Nanobody variants against an SCP2 domain-containing protein

Our target is an SCP2 domain-containing protein from Bacillaceae: MTEIGEIFQRIGGKLKADPSLTKGLAAVYQFQFHDDGSVFQLILNGENSRIEKKEAESPQCTLVMTKEDFIRMTEGNLNGTKAFMSGRLKIKGDMGLALKLQDLFASFRKAANG

Our starting nanobody, numbered sequentially along its chain, is: EVQLVESGGGVVQPGGSLRLSCAASGFTIGSSVMYWYRQAAGIERELIASIIFNDRIEYVDSVKGRFTISRDNSENTMYLQMNSLRAEDTGLYYCAAQVELYDSSGNDYWNPYWGQGTLVTVSS

Here is the predicted structure of the unmutated complex.
């Protein structure tokens, strides 16, 4: 199990515990990792929100990046616009959804009550 | 061929105003995400303003109330009106864009583009 697998599992758990973290957004995000070609989906659908380790649904927004940059993004340590404008992050499909992703990950971070 | 060409930079006194232009070709600015960045000497480029697709506009706090981003879709040109200029506004100002393109299979993707920059100097 890779570090990103643990991060996705944690996000899935948070979404199960509190579906309102989606802020009413219904969307299928796909993450494609250069490192090994692995694919994860973040599927936002209220109480049915979930993580998939495959292309389970047709994605509306696909982000192509390294695992290291994904980890930084989830920690709030990646400036998404800067990463995109420098070519480190590639985006396919709905750019509006990509632009919302930083706020979503911020919500996921805050939900980690200790 | 996608191109962004900035103009309107120059020397101005503190408290003064300048209007920058970014003429775009090879894509339609109304279908894109457009930005203004600036870069002071020895510092990384800083995003200062964005205009997203139709009309969502965002500014960083340091320029709010002083700078206004706008676009003219008929001229395919973005503008930055800079008022109440300060010495710390001195720098090279870049127009930038996220542009939707299509590969040979018809799949869409987004690509970044940058202009060459236009110099703004605020000094007495």
């Amino acid at each position: 199990m890779t570090e990103i697998g643990e991060i996705f599992q944690r996000i899935g758990g948070k979404l199960k515990a509190d579906p309102s973290l989606t802020k009413g957004l219904a969307a299928v995000y796909q993450f494609q990792f250069h490192d090994d070609g692995s694919v994860f989906q973040l599927i936002l659908n209220g109480e049915n929100s979930r993580i998939e380790k495959k292309e389970a649904e047709s994605p509306q927004c696909t982000l192509v990046m390294t695992k290291e940059d994904f980890i930084r993004m989830t920690e709030g340590n990646l400036n998404g616009t800067k990463a995109f404008m420098s070519g480190r992050l590639k985006i396919k499909g709905d750019m509006g959804l990509a632009l919302k992703l930083q706020d979503l990950f911020a919500s996921f971070r805050k939900a980690a009550n200790g | 061929e996608v191109q962004l060409v900035e103009s309107g930079g120059g020397v101005v006194q503190p408290g003064g105003s300048l209007r920058l232009s970014c003429a775009a070709s090879g894509f339609t600015i109304g279908s894109s995400v457009m930005y203004w960045y600036r870069q002071a000497a020895g510092i990384e480029r800083e995003l200062i303003a964005s205009i997203i697709f139709n009309d969502r506009i965002e500014y960083v706090d340091s320029v709010k109330g002083r700078f206004t981003i706008s676009r003219d879709n008929s001229e395919n040109t973005m503008y930055l009106q800079m008022n109440s200029l300060r010495a710390e506004d001195t720098g090279l100002y870049y127009c930038a864009a996220q542009v939707e393109l299509y590969d040979s299979s018809g799949n869409d993707y987004w690509n970044p583009y940058w202009g060459q920059g236009t110099l703004v100097t605020v000094s007495s």

Every structure and binding effect here comes from computation rather than measurement.

We begin with I52->L and D108->K in the binder. Once this pair is adopted, the binder is predicted to hold the target much more tightly. In CDR3, D108 already hydrogen-bonds to the backbone of target G93, but K108 makes a backbone-to-backbone bond and also rests against that glycine. In CDR2, position 52 lets go of target L99, while its neighbour F53 picks up target G96 and L99. Either loop could account for the gain. We keep both changes, and this mutant becomes the current lead.

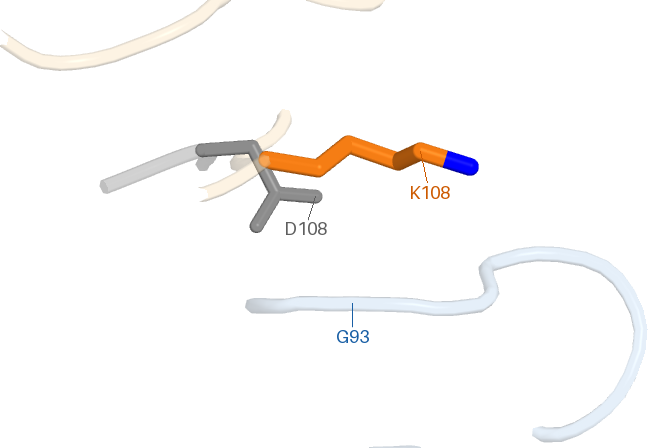
D108->K beside target G93, with the old side chain in gray, the new one in orange and the target in blue. Each close-up shows one of several predicted models, with close polar atoms joined by dashes; the text counts only contacts that most of the models share.

After Y35->R and Y113->V, the predicted affinity is lower, so the lead stands. Y35, in CDR1, lies against target T81 and M85, and arginine keeps only T81. Binder F53 also loses target G96, and binder Q98 loses target M95. Position 113 only grazes the target either way, so the likelier cause is a flexible, charged side chain replacing a ring beside a methionine.

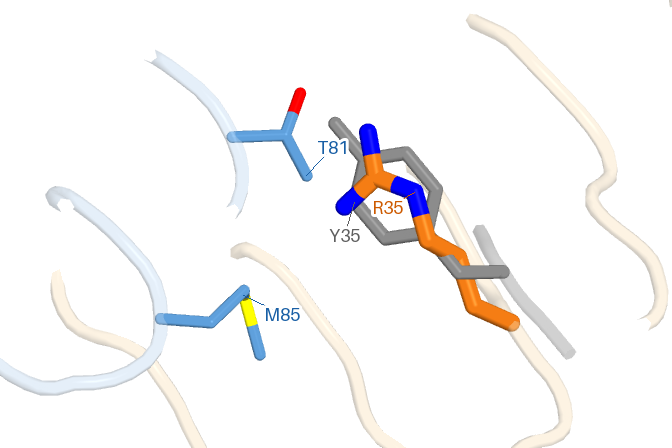
Y35->R with target T81 and M85.

With Q98->A and W110->Y, the binder likely ranks alongside the current lead, and we do not take up the pair. Both positions are in CDR3. Alanine keeps target F84 but no longer reaches M95. Tyrosine retains target F84, M95 and the backbone pairing with I91, but gives up tryptophan's packing against I91 and its hydrogen bond to G93. Binder W114 also loses its bond to the target M85 backbone. These losses may be cheap, or one change may be offsetting the other.

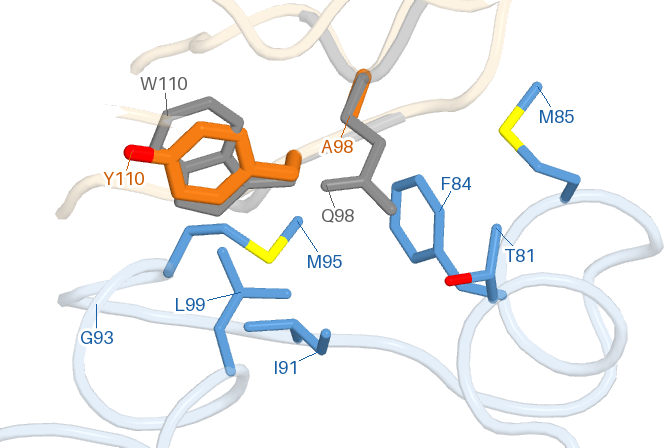
W110->Y and Q98->A among target residues including F84, I91, G93 and M95.

Next we assess W110->H alone, and its modelled binding is on par with that of the current lead. Histidine nestles against target F84, I91 and M95 and preserves the hydrogen bonds to I91 and G93, although binder F53 slips off target G96. Like tryptophan, histidine has a ring NH to offer a backbone carbonyl, which may be why the smaller ring suffices. The lead keeps W110.

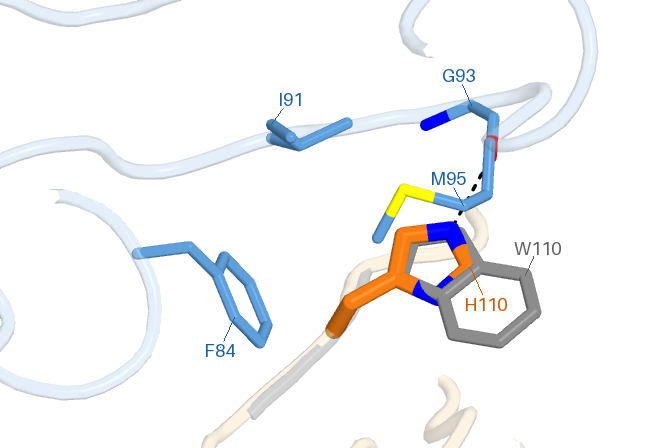
W110->H with target F84, I91, G93 and M95.

Now the mutant with Q98->A and K108->P: predicted binding is enhanced. Alanine again holds target F84 and releases M95, while proline keeps the backbone bond to target G93 without lysine's packing there. The contacts show only losses, so they don't explain the gain. Perhaps a small nonpolar residue suits this hydrophobic spot better than glutamine's amide. Both changes go into the current lead.

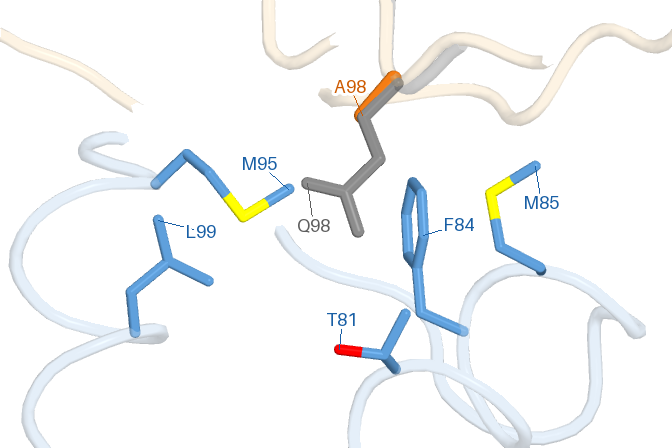
Q98->A with target T81, F84, M85, M95 and L99.

With Y35->V and E100->T, computed binding comes out far weaker than for the current lead. Valine loses target M85 and scarcely reaches T81, and position 100 loses its faint touch on target G93. Binder L52 and P108 gain some packing, but the salt bridge from binder E44 to target K82 goes, as do the hydrogen bonds from binder W110 to target G93 and binder W114 to target M85. Such scattered effects suggest that the whole nanobody shifts, possibly for want of the tyrosine's bulk.

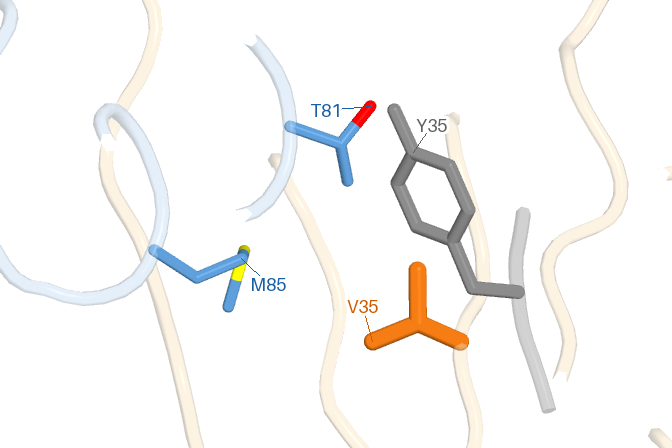
Y35->V next to target T81 and M85.

Once A98->S and N111->H are in place, the binder is expected to hold the target much more loosely. Serine meets target F84 as alanine does, and position 111 only brushes that ring before and after, so the contacts offer no explanation. Burying a hydroxyl beside a phenylalanine may be costly, or histidine may disturb the shape of CDR3. We keep neither change.

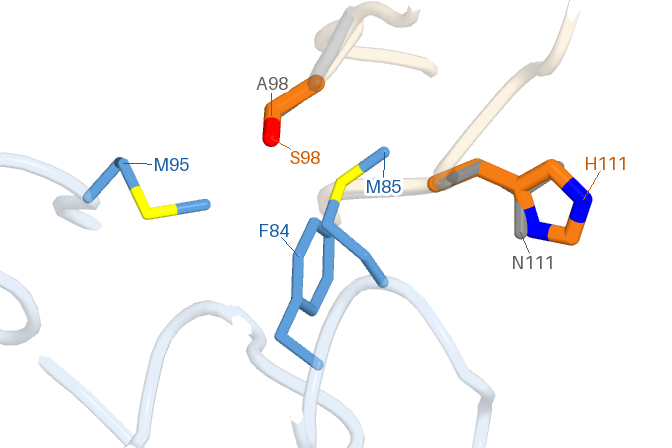
A98->S and N111->H near target F84, M85 and M95.

After E100->L and P112->V, the modelled affinity is much lower, and the lead is unchanged. Leucine loses the glancing contact with target G93, while valine sits against target F84 and M85 just as proline does. Elsewhere, binder Y37 gains target M85 and binder Y35 loses target T81. Proline restricts the backbone in a way valine cannot, so its value may lie in shaping the loop, though the loss of E100 could matter too.

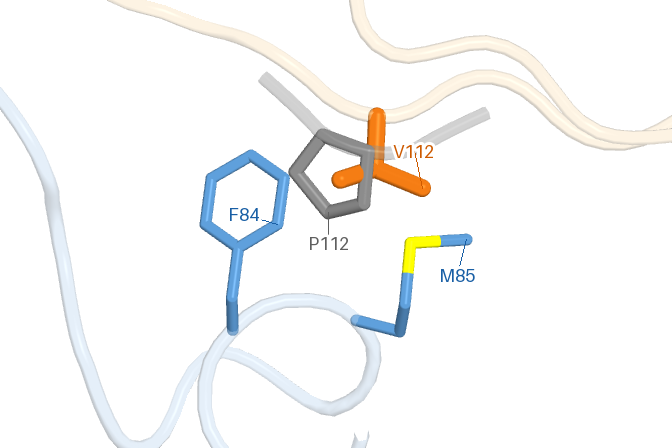
P112->V with target F84 and M85.

With P108->K, the binder likely ranks above the current lead, and this mutant takes its place. The backbone bond to target G93 persists, and lysine restores the packing against that residue, a plausible source of the gain. Notice that we now differ from our first mutant only by Q98->A, so the two steps together show that the predictions favor alanine there. They also suggest that W110->Y cancels that benefit in the earlier pairing.

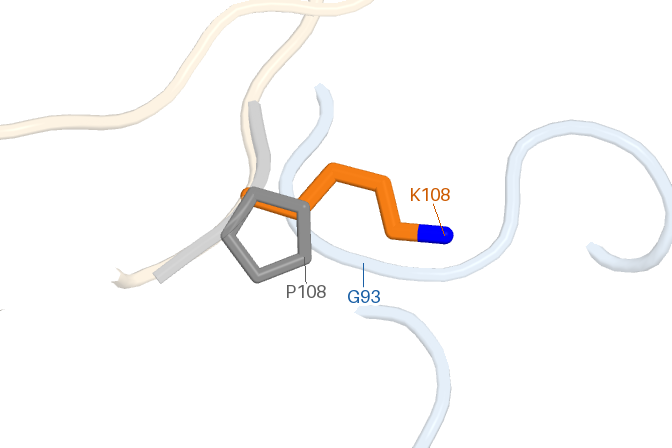
P108->K beside target G93.

We turn to F53->L with K108->Y, whose predicted binding is far weaker than that of the current lead. F53 spreads across target M95, G96 and L99, whereas leucine reaches only M95. Tyrosine still leans on target G93 but loses the backbone hydrogen bond. A glycine such as target G96 leaves room on a helix for a flat ring, which a branched side chain may cover poorly. Both loops lose something, so we cannot divide the blame.

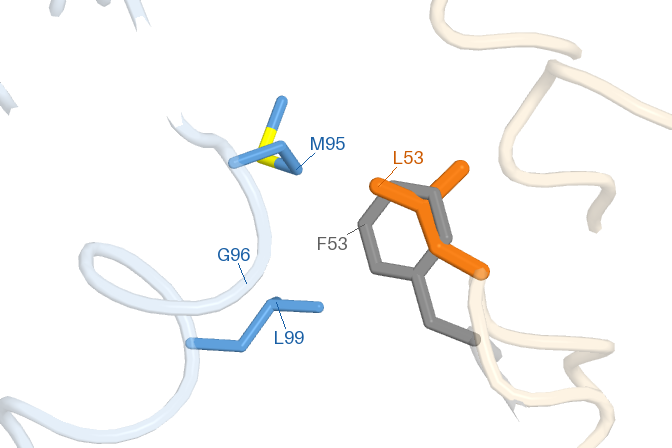
F53->L with target M95, G96 and L99.

Now the mutant with N111->V and P112->A: computed binding is diminished, and we set it aside. Position 111 still just skims target F84, and alanine takes over proline's contacts with target F84 and M85. The contacts don't account for this drop. A looser CDR3 backbone or a less snug fit from the smaller alanine would both be reasonable guesses.

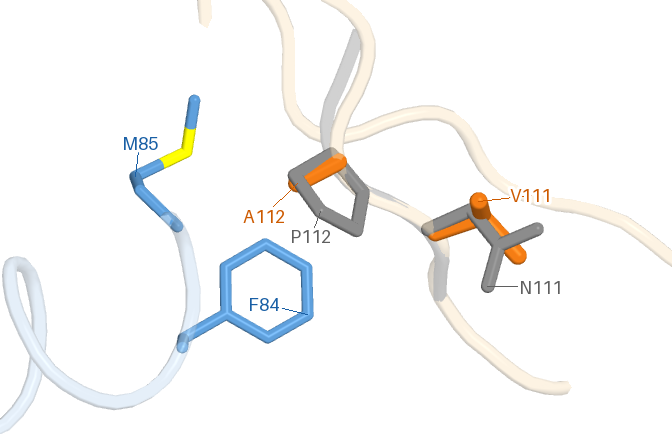
P112->A and N111->V near target F84 and M85.

With A97->L and K108->D, predicted binding comes out much weaker than for the current lead. In the lead, A97 lies at the very edge of target M85 and K108 holds target G93. The mutant cannot be placed reliably on the target, so we have no new contacts to read. Our starting design docks with D108, which makes me suspect that the bulkier leucine crowds the base of CDR3, though aspartate may add its own cost.

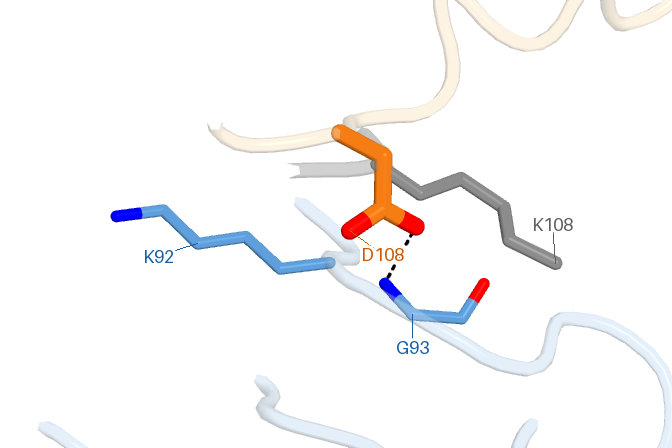
K108->D with target K92 and G93.

Once F53->T and W110->Y are introduced, the binder is predicted to grip the target far more loosely. Threonine makes no lasting contact where phenylalanine covers target M95, G96 and L99. Tyrosine again keeps the backbone pairing with target I91 while losing the packing there and the bond to target G93. Weakening two neighbouring aromatic contacts at once probably explains the size of the fall.

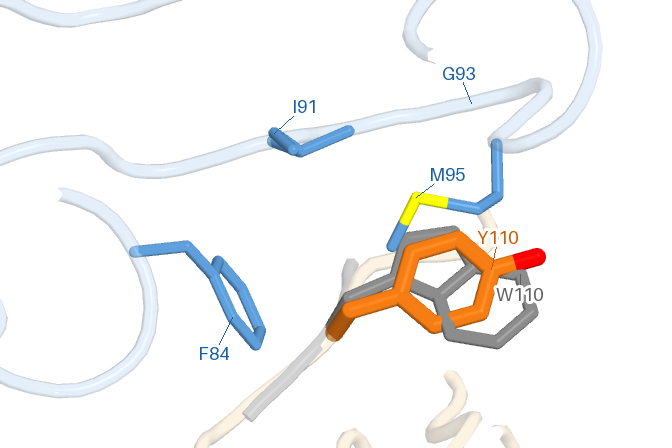
W110->Y with target F84, I91, G93 and M95.

After Y35->L and P112->Y, the expected affinity is much lower, and no trustworthy bound arrangement emerges. In the lead, both original residues touch target M85, with Y35 also meeting target T81 and P112 meeting target F84. Removing a ring at one position and forcing one in at the other may spoil the fit around that helix. We stay with the lead.

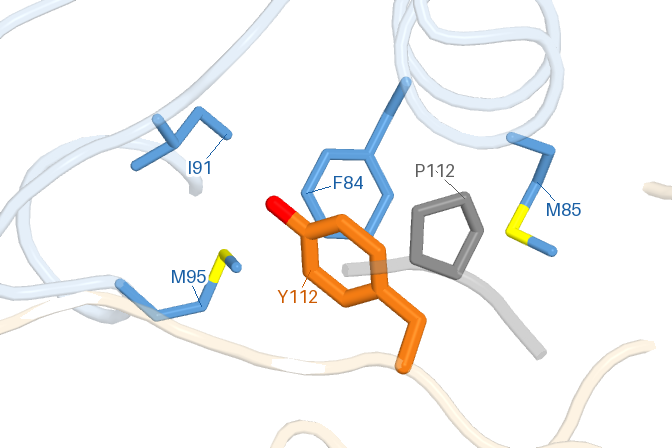
P112->Y among target F84, M85, I91 and M95.

With F53->P alone, the binder likely ranks below the current lead. Proline holds on to none of target M95, G96 and L99. Because this is a single change, we can assign the loss to position 53. The missing aromatic surface is the simplest reading, although proline may also bend CDR2. F53 stays.

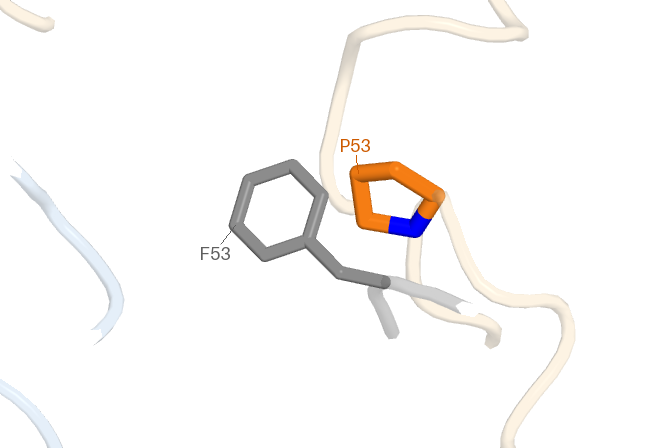
F53->P, with the old binder laid onto the new pose and no target residue near enough to draw.

Here we assess W110->D with P112->V, and modelled binding is far weaker than that of the current lead. The original residues together cover target F84, M85, I91 and M95, but the mutant's placement is too uncertain to say what survives. Aspartate would bring a short, charged side chain into a hydrophobic patch, which is usually costly, and valine again removes proline's constraint on the loop.

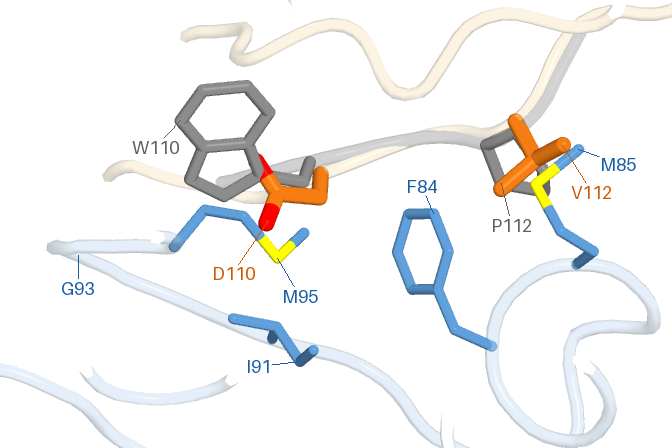
W110->D and P112->V laid onto the earlier design's pose, with target F84, M85, I91, G93 and M95.

Now the mutant with F53->I and N111->V: predicted binding is diminished, so neither change is kept. Isoleucine, like leucine, holds target M95 but misses G96 and L99, while position 111 remains marginal to target F84. Hydrophobicity alone seems insufficient at 53. Still, N111->V appears in another weaker mutant and is never tested alone, so it may contribute.

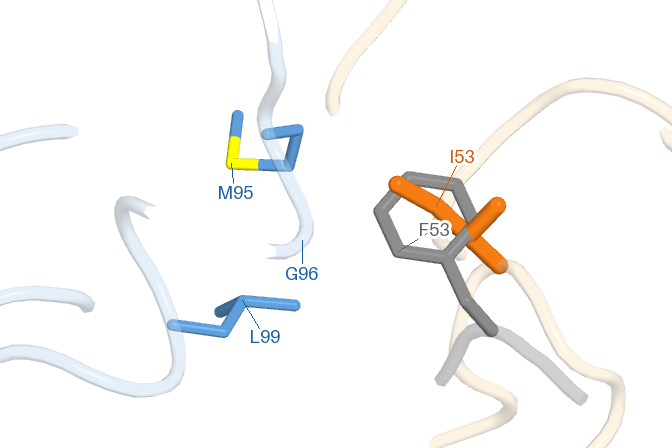
F53->I with target M95, G96 and L99.

With Y35->M and W110->F, computed binding comes out far weaker than for the current lead. Methionine keeps target M85 but loses T81. Phenylalanine retains target F84, M95 and the backbone pairing with I91, yet loses the packing against I91 and, having no side-chain donor, the bond to G93. Both replacements are hydrophobic, but each appears to do only part of the original residue's job.

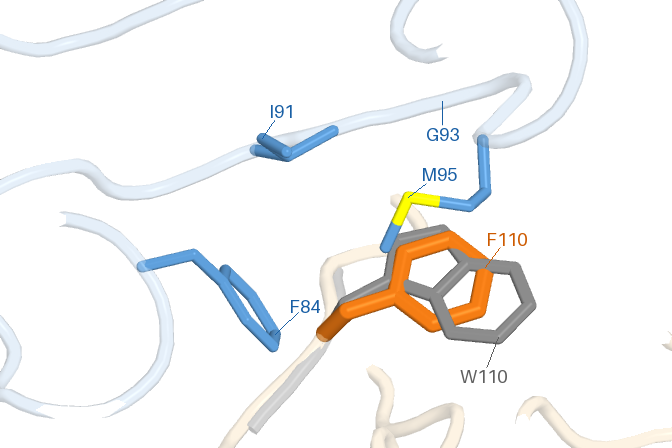
W110->F with target F84, I91, G93 and M95.

Our best design overall therefore carries I52->L, Q98->A and D108->K. It has a confidently modelled interface and is predicted to bind far better than the start. Its sequence is: EVQLVESGGGVVQPGGSLRLSCAASGFTIGSSVMYWYRQAAGIERELIASILFNDRIEYVDSVKGRFTISRDNSENTMYLQMNSLRAEDTGLYYCAAAVELYDSSGNKYWNPYWGQGTLVTVSS

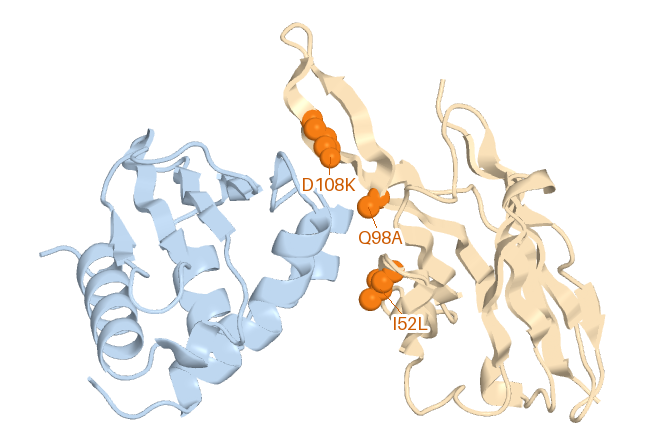
The whole final complex, with the target in pale blue, the binder in pale orange and the side chains that differ from the start as orange spheres.

So what does this target want from a binder? The predictions favor close, mostly nonpolar coverage of its F84, M85, M95 and L99, together with hydrogen bonds to its exposed backbone. At binder position 110, they favor a ring with an NH donor, either tryptophan or, in the one setting tried, histidine, to sit against target I91 and bond to target G93. They prefer lysine at 108, also against target G93, and alanine at 98 and proline at 112 beside target F84. Outside CDR3, they favor aromatic rings: binder Y35 across target T81 and M85, and binder F53 across target M95, G96 and L99.

Around that core, binder E44 forms a salt bridge with target K82, binder Y109 lies against target K92, and binder W114 holds target M85, though none of these is varied. The predictions argue against trading the rings at 35 and 53 for nonaromatic side chains, losing the ring NH at 110, or replacing P112. They also counsel caution with charge at 35 or 110, polarity at 98 and bulk at 97. Most of those warnings come from paired changes, so they are less certain than the preferences for F53, A98 and K108.